# Antibody variants against a Flavobacterium response regulator receiver domain-containing protein

Target sequence: MKKAELTYIIDDDNIFVFVLKKLLEKNENFVQVKDFKNGEDVLDILEKNSEFPDIILLDINMPVVDGWQFLQKLEELPNKEKLKVFVMSSSIDVADVEKSKEFTTVKNYISKPINQEKLNELLSLL

Starting Fv, with heavy (H:) and light (L:) chains each numbered sequentially: VH: QVQLQESGPGLVKPSQTLSLTCSFSGFSEPASLLYFGWIRQPSGKGLEWLAYIVVYDIAAYNPSLKSRLTISKDTSKNQVSLKITSVTAADTAVYFCARINGNSFDYWGQGTLVTVSS VL: DIQMTQSTSSLSASVGDRVTITCRASQRIGGYVAWYQQKPGKAVKLLIYYASSLQSGVPSRFSGSGSGTDYTLTISSLQQEDFATYFCQQNYNGIFTFGQGTKLEIK

The two are predicted to dock like this:
């Protein structure tokens, strides 16, 4: 099974992020994890080429910079093909699933809550 | 209707373990997906968060009290429980349970008074 | 630990007044602030979440604002039922911290 050396979490629900970090800590295939409250700081890191994650776990429904806007800006990056985004949401909305497929960086759409089975399925797509 | 009801011993002797139970009902979500916390308030003082429990029995604790606290959830009985070991007079307070939604507590019980006294 | 400070422990006002209650965090907390109302013999009530979002069923005279370290709860025209104790709360880091409370009393 492939390892993710660096994973970014972009989600403004601090309790969900606590849960997700606990699950990732228990999975040996996730080495380093950083979390961000919104996508602005992540876009700055990526635009400056100062760091590149193997995986971005993105909540689509953030209040300041919504996840769709973040995905649109990722499509403009020259190194976007190195990025693997997994979109997280509280429910499966067919329209949102279809919209997520419009972005070349998005590899899958994952419903909350997250568990180890979903994390292992995610790694299989690396 | 959503209901949260705390129950506890009322009086506990120093050095004993305080056990609290919160019974919940009326939420539309399955019990396994509900997040709950415990908060206490000593007389004439502010609110102090103690612990929360979320999905998969993942829990978090107030760092200053962590060694003394255990939170659990029994989805078959619709109950959340808190244990506090080695109690002292400083643990005398009204104890609340509350539902967590996002980053806040959106439903609270009425609270139950616990007094630690010899 | 992130400390939440409500520097005013009690505040006197009259019905119809505009009232502002402040809360200061020991670090920037990104708007992860909630406000609560507590009355004797009643369940604690959530008023405001995420600094400025009004909880369902809460009267529109309540509003929240602020950013960085400084947050406020405002009651635009005080009503008789608004005399209570008000608490701020943060959850920026997955740990909940409450302010000390501000008791709003009739003048």
């Amino acid at each position: 099974m492939k390892k993710a050396e660096l994973t970014y979490i972009i989600d403004d629900d601090n309790i969900f992020v606590f849960v997700l970090k606990k699950l990732l800590e228990k999975n040996e295939n996730f080495v380093q994890v950083k979390d961000f409250k919104n996508g602005e700081d992540v876009l700055d890191i990526l635009e400056k080429n100062s760091e590149f994650p193997d995986i971005i776990l993105l909540d689509i429904n953030m209040p300041v910079v919504d996840g769709w806007q973040f995905l649109q800006k990722l499509e403009e990056l020259p190194n976007k093909e190195k990025l693997k985004v997994f979109v997280m949401s509280s429910s499966i909305d067919v329209a949102d699933v279809e919209k997520s497929k419009e972005f070349t960086t998005v590899k899958n759409y994952i419903s909350k809550p997250i568990n180890q089975e979903k994390l292992n399925e995610l790694l299989s797509l690396l | 209707q959503v209901q949260l009801q705390e129950s506890g011993p009322g009086l506990v002797k120093p050095s004993q373990t305080l056990s609290l139970t919160c019974s919940f009902s009326g939420f539309s979500e399955p019990a396994s997906l509900l997040y709950f916390g415990w908060i206490r308030q000593p007389s004439g003082k502010g609110l102090e968060w103690l612990a929360y429990i979320v999905v998969y029995d993942i829990a978090a604790y107030n760092p200053s009290l962590k060694s003394r606290l255990t939170i659990s959830k029994d989805t078959s009985k619709n109950q959340v429980s808190l244990k506090i070991t080695s109690v002292t007079a400083a643990d005398t307070a009204v104890y609340f349970c509350a539902r967590i939604n996002g980053n806040s507590f959106d439903y609270w019980g009425q609270g139950t008074l616990v007094t630690v006294s010899s | 630990d992130i400390q939440m400070t409500q520097s005013t422990s009690s505040l006197s006002a009259s019905v119809g007044d505009r009232v502002t209650i402040t809360c200061r965090a020991s670090q920037r907390i990104g708007g992860y602030v909630a406000w609560y109302q507590q009355k004797p013999g009643k369940a604690v009530k959530l008023l405001i979440y995420y600094a400025s979002s009004l909880q369902s069923g809460v009267p529109s005279r309540f509003s929240g604002s602020g950013s960085g370290t400084d947050y406020t709860l405002t009651i635009s025209s005080l009503q008789q039922e608004d005399f209570a104790t008000y608490f701020c709360q943060q959850n920026y880091n997955g740990i909940f911290t409450f302010g000390q409370g501000t008791k709003l009393e009739i003048k």

All structures and binding outcomes described here were predicted computationally, not measured.

## Candidate 1: H:N103V

H:N103V, in CDR-H3, produced predicted binding about equivalent to that of the starting design, which remained the incumbent. H:Asn103 had hydrogen-bonded to the backbone of target Asp12 and Asn14, whereas valine only grazed Asp13, Asn14 and Ile15. The contacts did not explain why losing those bonds cost so little.

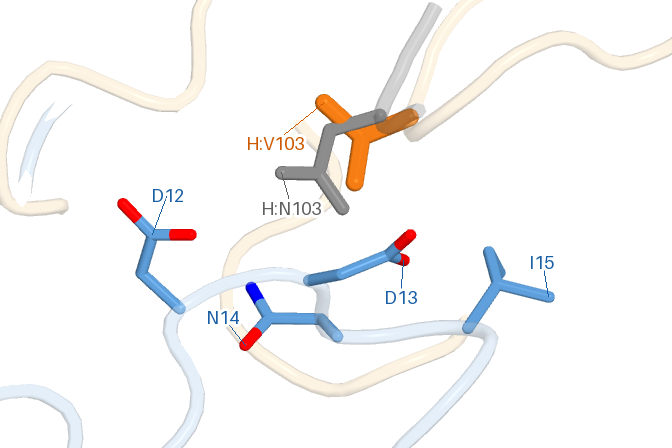
H:N103V beside target Asp12, Asp13, Asn14 and Ile15, with the old side chain gray, the new one orange and target residues blue. Dashes in these pictures mark polar contacts in a single prediction; the description keeps to bonds found in a majority of the models.

## Candidate 2: H:Y56F

Upon H:Y56F, in CDR-H2, the complex was predicted to form about as readily, and the incumbent stayed. Removing the hydroxyl removed a hydrogen bond to the backbone of target Ile114. The ring still lay against Ile114 and Asn115 and added Leu23 and Pro113, although H:Ile58 lost target Phe18. The added packing may have offset the losses.

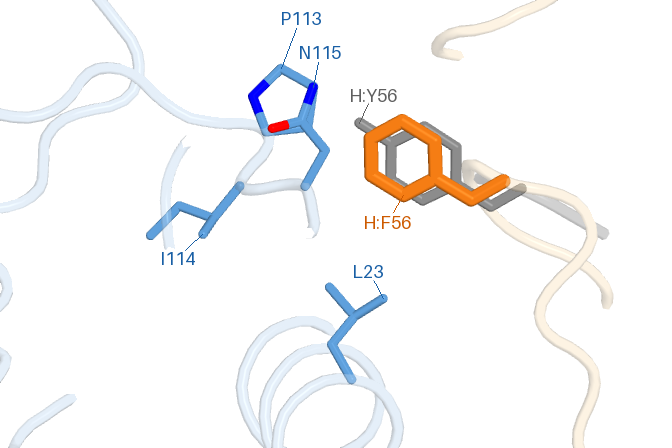
H:Y56F with target Leu23, Pro113, Ile114 and Asn115.

## Candidate 3: L:F96M

In the L:F96M variant, the modelled interaction was weakened, and the change was dropped. Both side chains at this CDR-L3 position rested on target Ile15, which now also met H:Ile100. Flexible methionine probably made a less well-defined seat for Ile15 than the rigid phenyl ring.

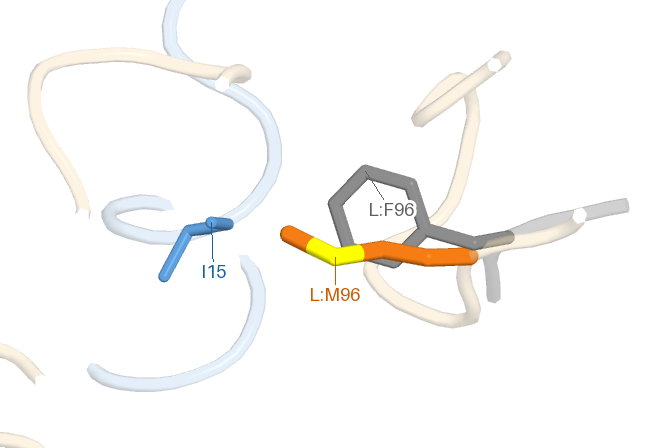
L:F96M with target Ile15.

## Candidate 4: H:V54A

With H:V54A applied in CDR-H2, predicted binding was enhanced, and this candidate became the incumbent. Valine had packed against Val19 in the target helix. Alanine scarcely reached it, but H:Tyr35 now did, suggesting that the smaller residue let the helix settle against a neighbouring aromatic ring.

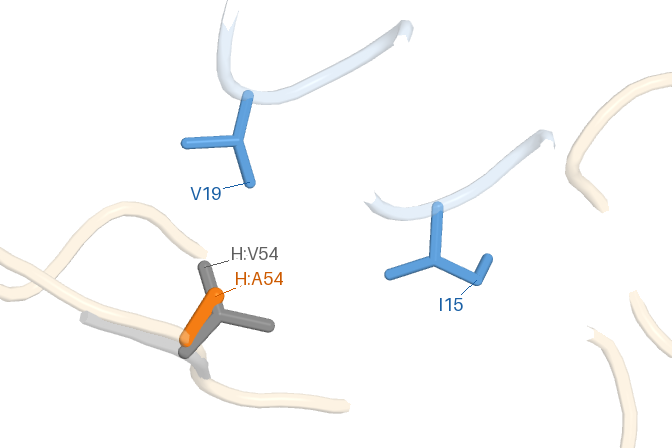
H:V54A with target Ile15 and Val19.

## Candidate 5: L:Y32F

When L:Y32F was introduced in CDR-L1, the modelled complex was tighter, and the change was carried forward with H:V54A. The ring kept its contacts with target Asp12 and Lys37 but lost Asn14. No new contact accounted for the gain; perhaps the hydroxyl had been partly buried without a good partner.

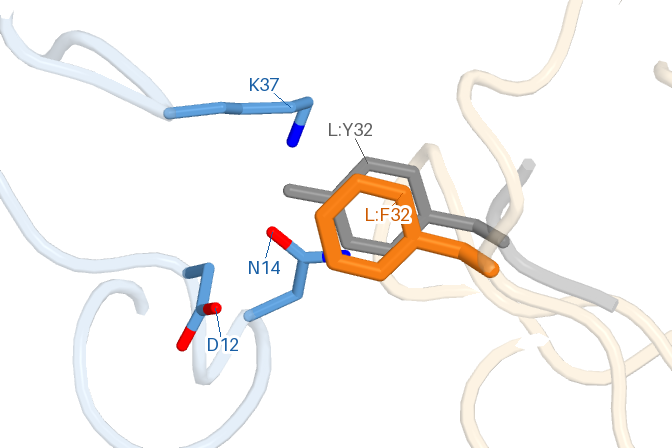
L:Y32F with target Asp12, Asn14 and Lys37.

## Candidate 6: L:F96N

Compared with the incumbent, L:F96N produced looser predicted binding and was set aside. The small, polar asparagine made no lasting target contact, apparently a poor replacement for a ring against target Ile15. H:Ile100 picked up Ile15 and H:Asn103 met target Asp13, but H:Tyr56 lost its hydrogen bond to target Ile114.

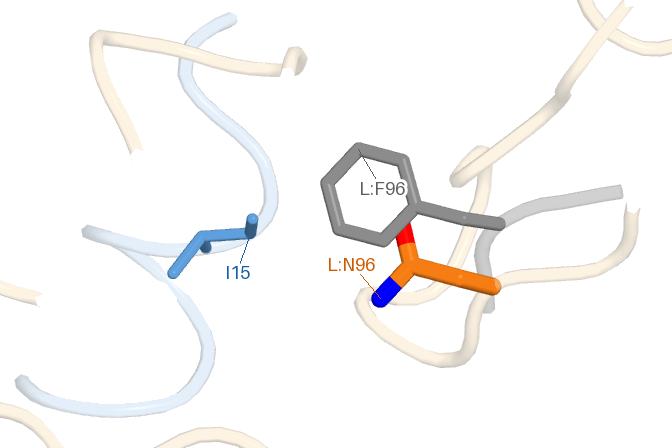
L:F96N with target Ile15.

## Candidate 7: L:N91W

Upon L:N91W, in CDR-L3, the complex was predicted to form far less readily, so the incumbent stood. The backbone of L:Asn91 had hydrogen-bonded to target Asn14. The variant could not be placed reliably on the target, so crowding by the bulky indole was plausible but unconfirmed.

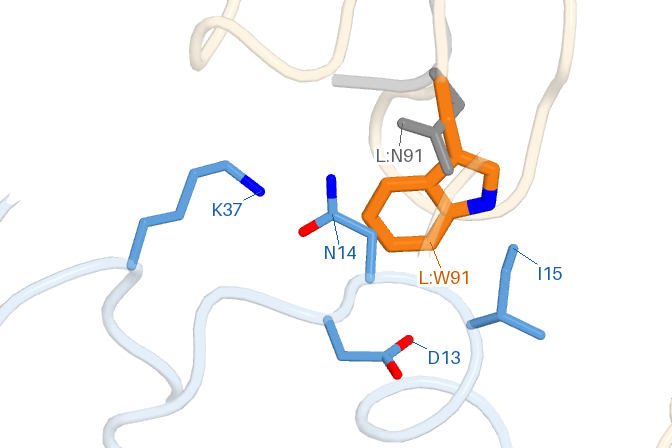
L:N91W laid onto the earlier design's pose, with target Asp13, Asn14, Ile15 and Lys37.

## Candidate 8: L:Y50V

In the L:Y50V variant, the computed interaction was weakened, and tyrosine was retained. Its ring, in CDR-L2, had leaned on target Pro63, while valine found no consistent partner. The missing contact need not have been the cause, since a β-branched residue might itself have fitted this loop poorly.

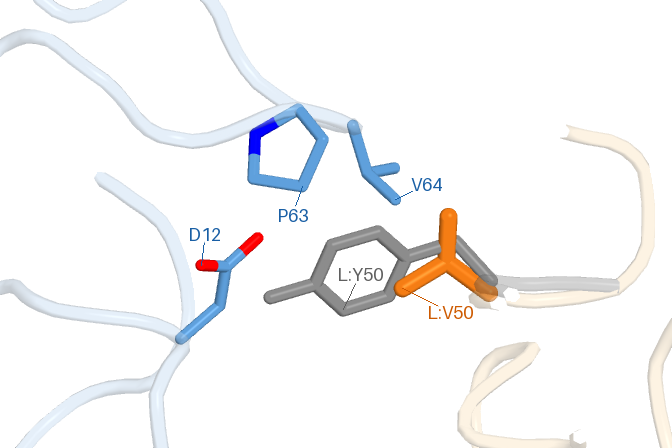
L:Y50V with target Asp12, Pro63 and Val64.

## Candidate 9: H:N103Q

With H:N103Q applied, predicted binding was greatly reduced, and the change was rejected. Glutamine still hydrogen-bonded to the target's Asp12 backbone and touched Asp13, and it bonded to Asn14, though no longer through that residue's backbone. Elsewhere, H:Tyr56 lost its bond to target Ile114, and L:Phe32 left target Lys37. Accommodating the longer amide may have displaced the wider interface.

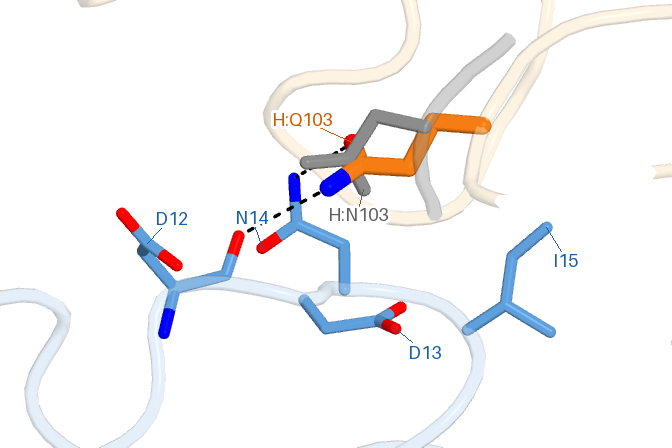
H:N103Q with target Asp12, Asp13, Asn14 and Ile15.

## Candidate 10: H:Y56T

When H:Y56T was introduced, the modelled complex was much weaker, leaving the incumbent in place. Tyrosine had packed against target Leu23 and bonded to the Ile114 backbone, whereas threonine merely brushed Val19 and Leu23. Since phenylalanine had been tolerated, the ring's reach seemed more important than a hydroxyl.

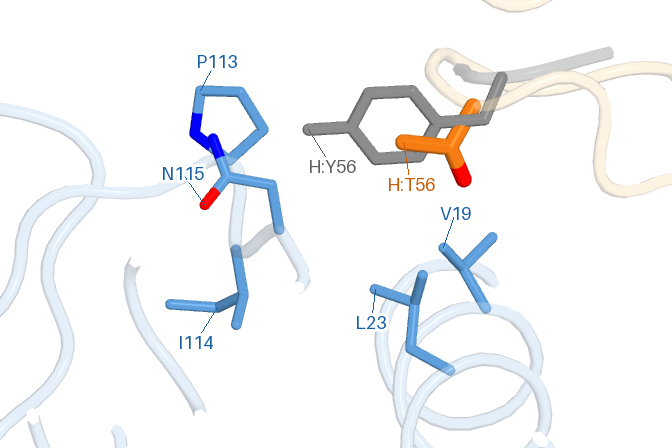
H:Y56T with target Val19, Leu23, Pro113, Ile114 and Asn115.

## Candidate 11: L:Y92H

L:Y92H, in CDR-L3, produced far looser predicted binding than the incumbent and was discarded. Like tyrosine, histidine used its backbone to hydrogen-bond to target Asn14 and Lys37, and it lay against Lys37. The contacts therefore left the loss unexplained, though imidazole may be a poorer partner for lysine than a larger, electron-rich ring.

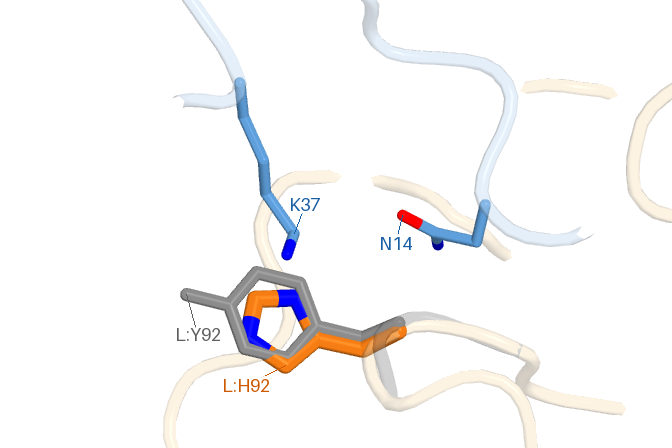
L:Y92H with target Asn14 and Lys37.

## Candidate 12: L:Y50G

Upon L:Y50G, the complex was predicted to form about as readily, and the incumbent was kept. Glycine gave up the packing against target Pro63 and made no stable contact in return. That packing thus appeared dispensable, and valine's earlier penalty more likely came from its own shape or backbone preferences.

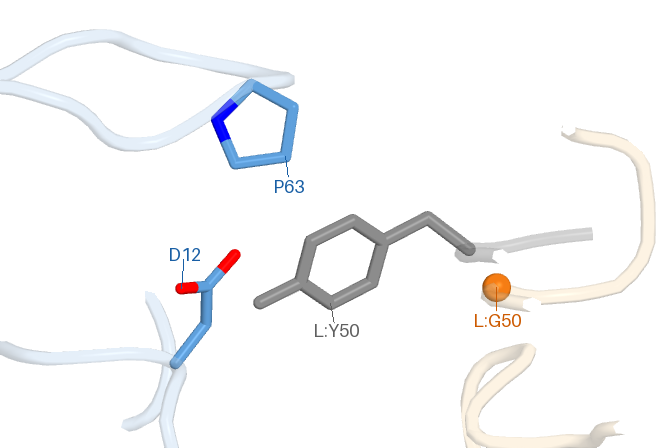
L:Y50G with target Asp12 and Pro63.

## Candidate 13: L:G94A

In the L:G94A variant, the predicted interaction was strengthened, making it the incumbent. Glycine in CDR-L3 had only skimmed target Ile15, while alanine packed against Phe18. L:Asn91 gained a hydrogen bond to target Asn14 as L:Tyr92 lost its own, and H:Tyr35 left target Val19. The added methyl probably helped by covering hydrophobic surface, and perhaps by stiffening the loop.

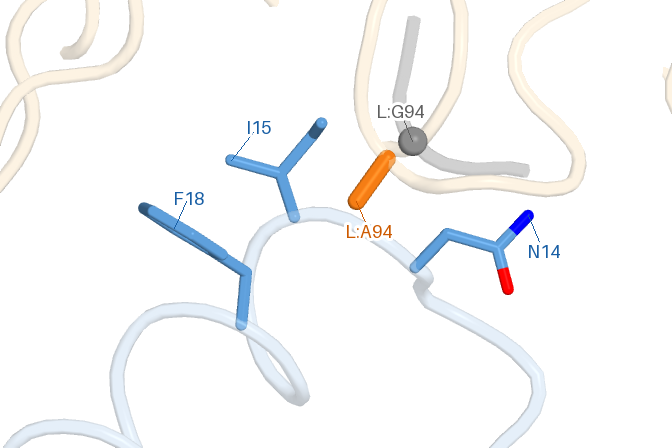
L:G94A with target Asn14, Ile15 and Phe18.

## Candidate 14: L:F96W

With L:F96W applied, predicted binding was sharply reduced, and phenylalanine stayed. Tryptophan still rested on target Ile15, so the contacts alone gave no reason. With methionine and asparagine also disfavored, the site seemed to suit the particular size and shape of a phenyl ring.

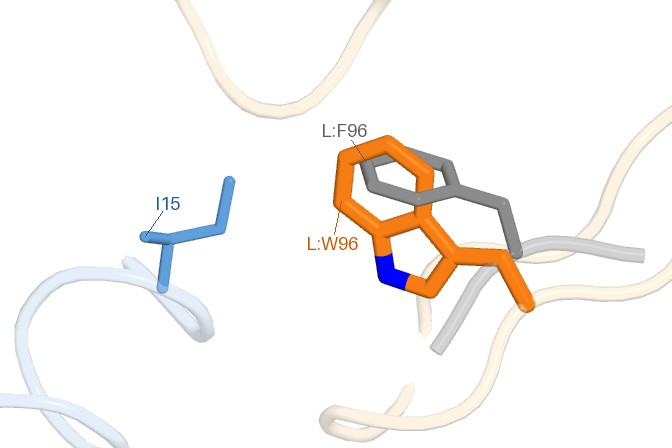
L:F96W with target Ile15.

## The resulting design

The best design combined H:V54A, L:Y32F and L:G94A. It was predicted to bind far better than the start, with a confidently modelled interface.

Final sequence: VH: QVQLQESGPGLVKPSQTLSLTCSFSGFSEPASLLYFGWIRQPSGKGLEWLAYIAVYDIAAYNPSLKSRLTISKDTSKNQVSLKITSVTAADTAVYFCARINGNSFDYWGQGTLVTVSS VL: DIQMTQSTSSLSASVGDRVTITCRASQRIGGFVAWYQQKPGKAVKLLIYYASSLQSGVPSRFSGSGSGTDYTLTISSLQQEDFATYFCQQNYNAIFTFGQGTKLEIK

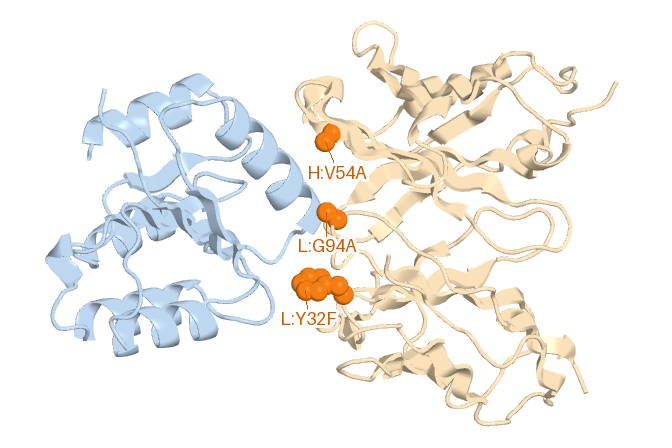
The whole final complex, with the target pale blue, the binder pale orange and side chains differing from the start as orange spheres.

## What this target wants from a binder

The predictions favored closely fitted hydrophobic cover for the target helix. H:Tyr35, H:Tyr52 and L:Phe96 surrounded target Ile15, while H:Tyr52, H:Ile58, H:Ala60 and L:Ala94 covered Phe18. An aromatic ring at H:56 bridged target Leu23 and Ile114. Alanine was preferred to valine at H:54 and to glycine at L:94.

At the target's polar patch of Asp12, Asn14 and Lys37, they favored phenylalanine at L:32, tyrosine at L:92 and compact residues at L:91 and H:103. Asparagine supplied hydrogen bonds at both of the latter positions, although valine was tolerated at H:103.

The changes to avoid, by these predictions, were added bulk at L:91, L:96 or H:103, flexible or polar replacements at L:96, a short side chain at H:56, histidine at L:92 and valine at L:50. Overall, fit appeared to matter more than any single hydrogen bond.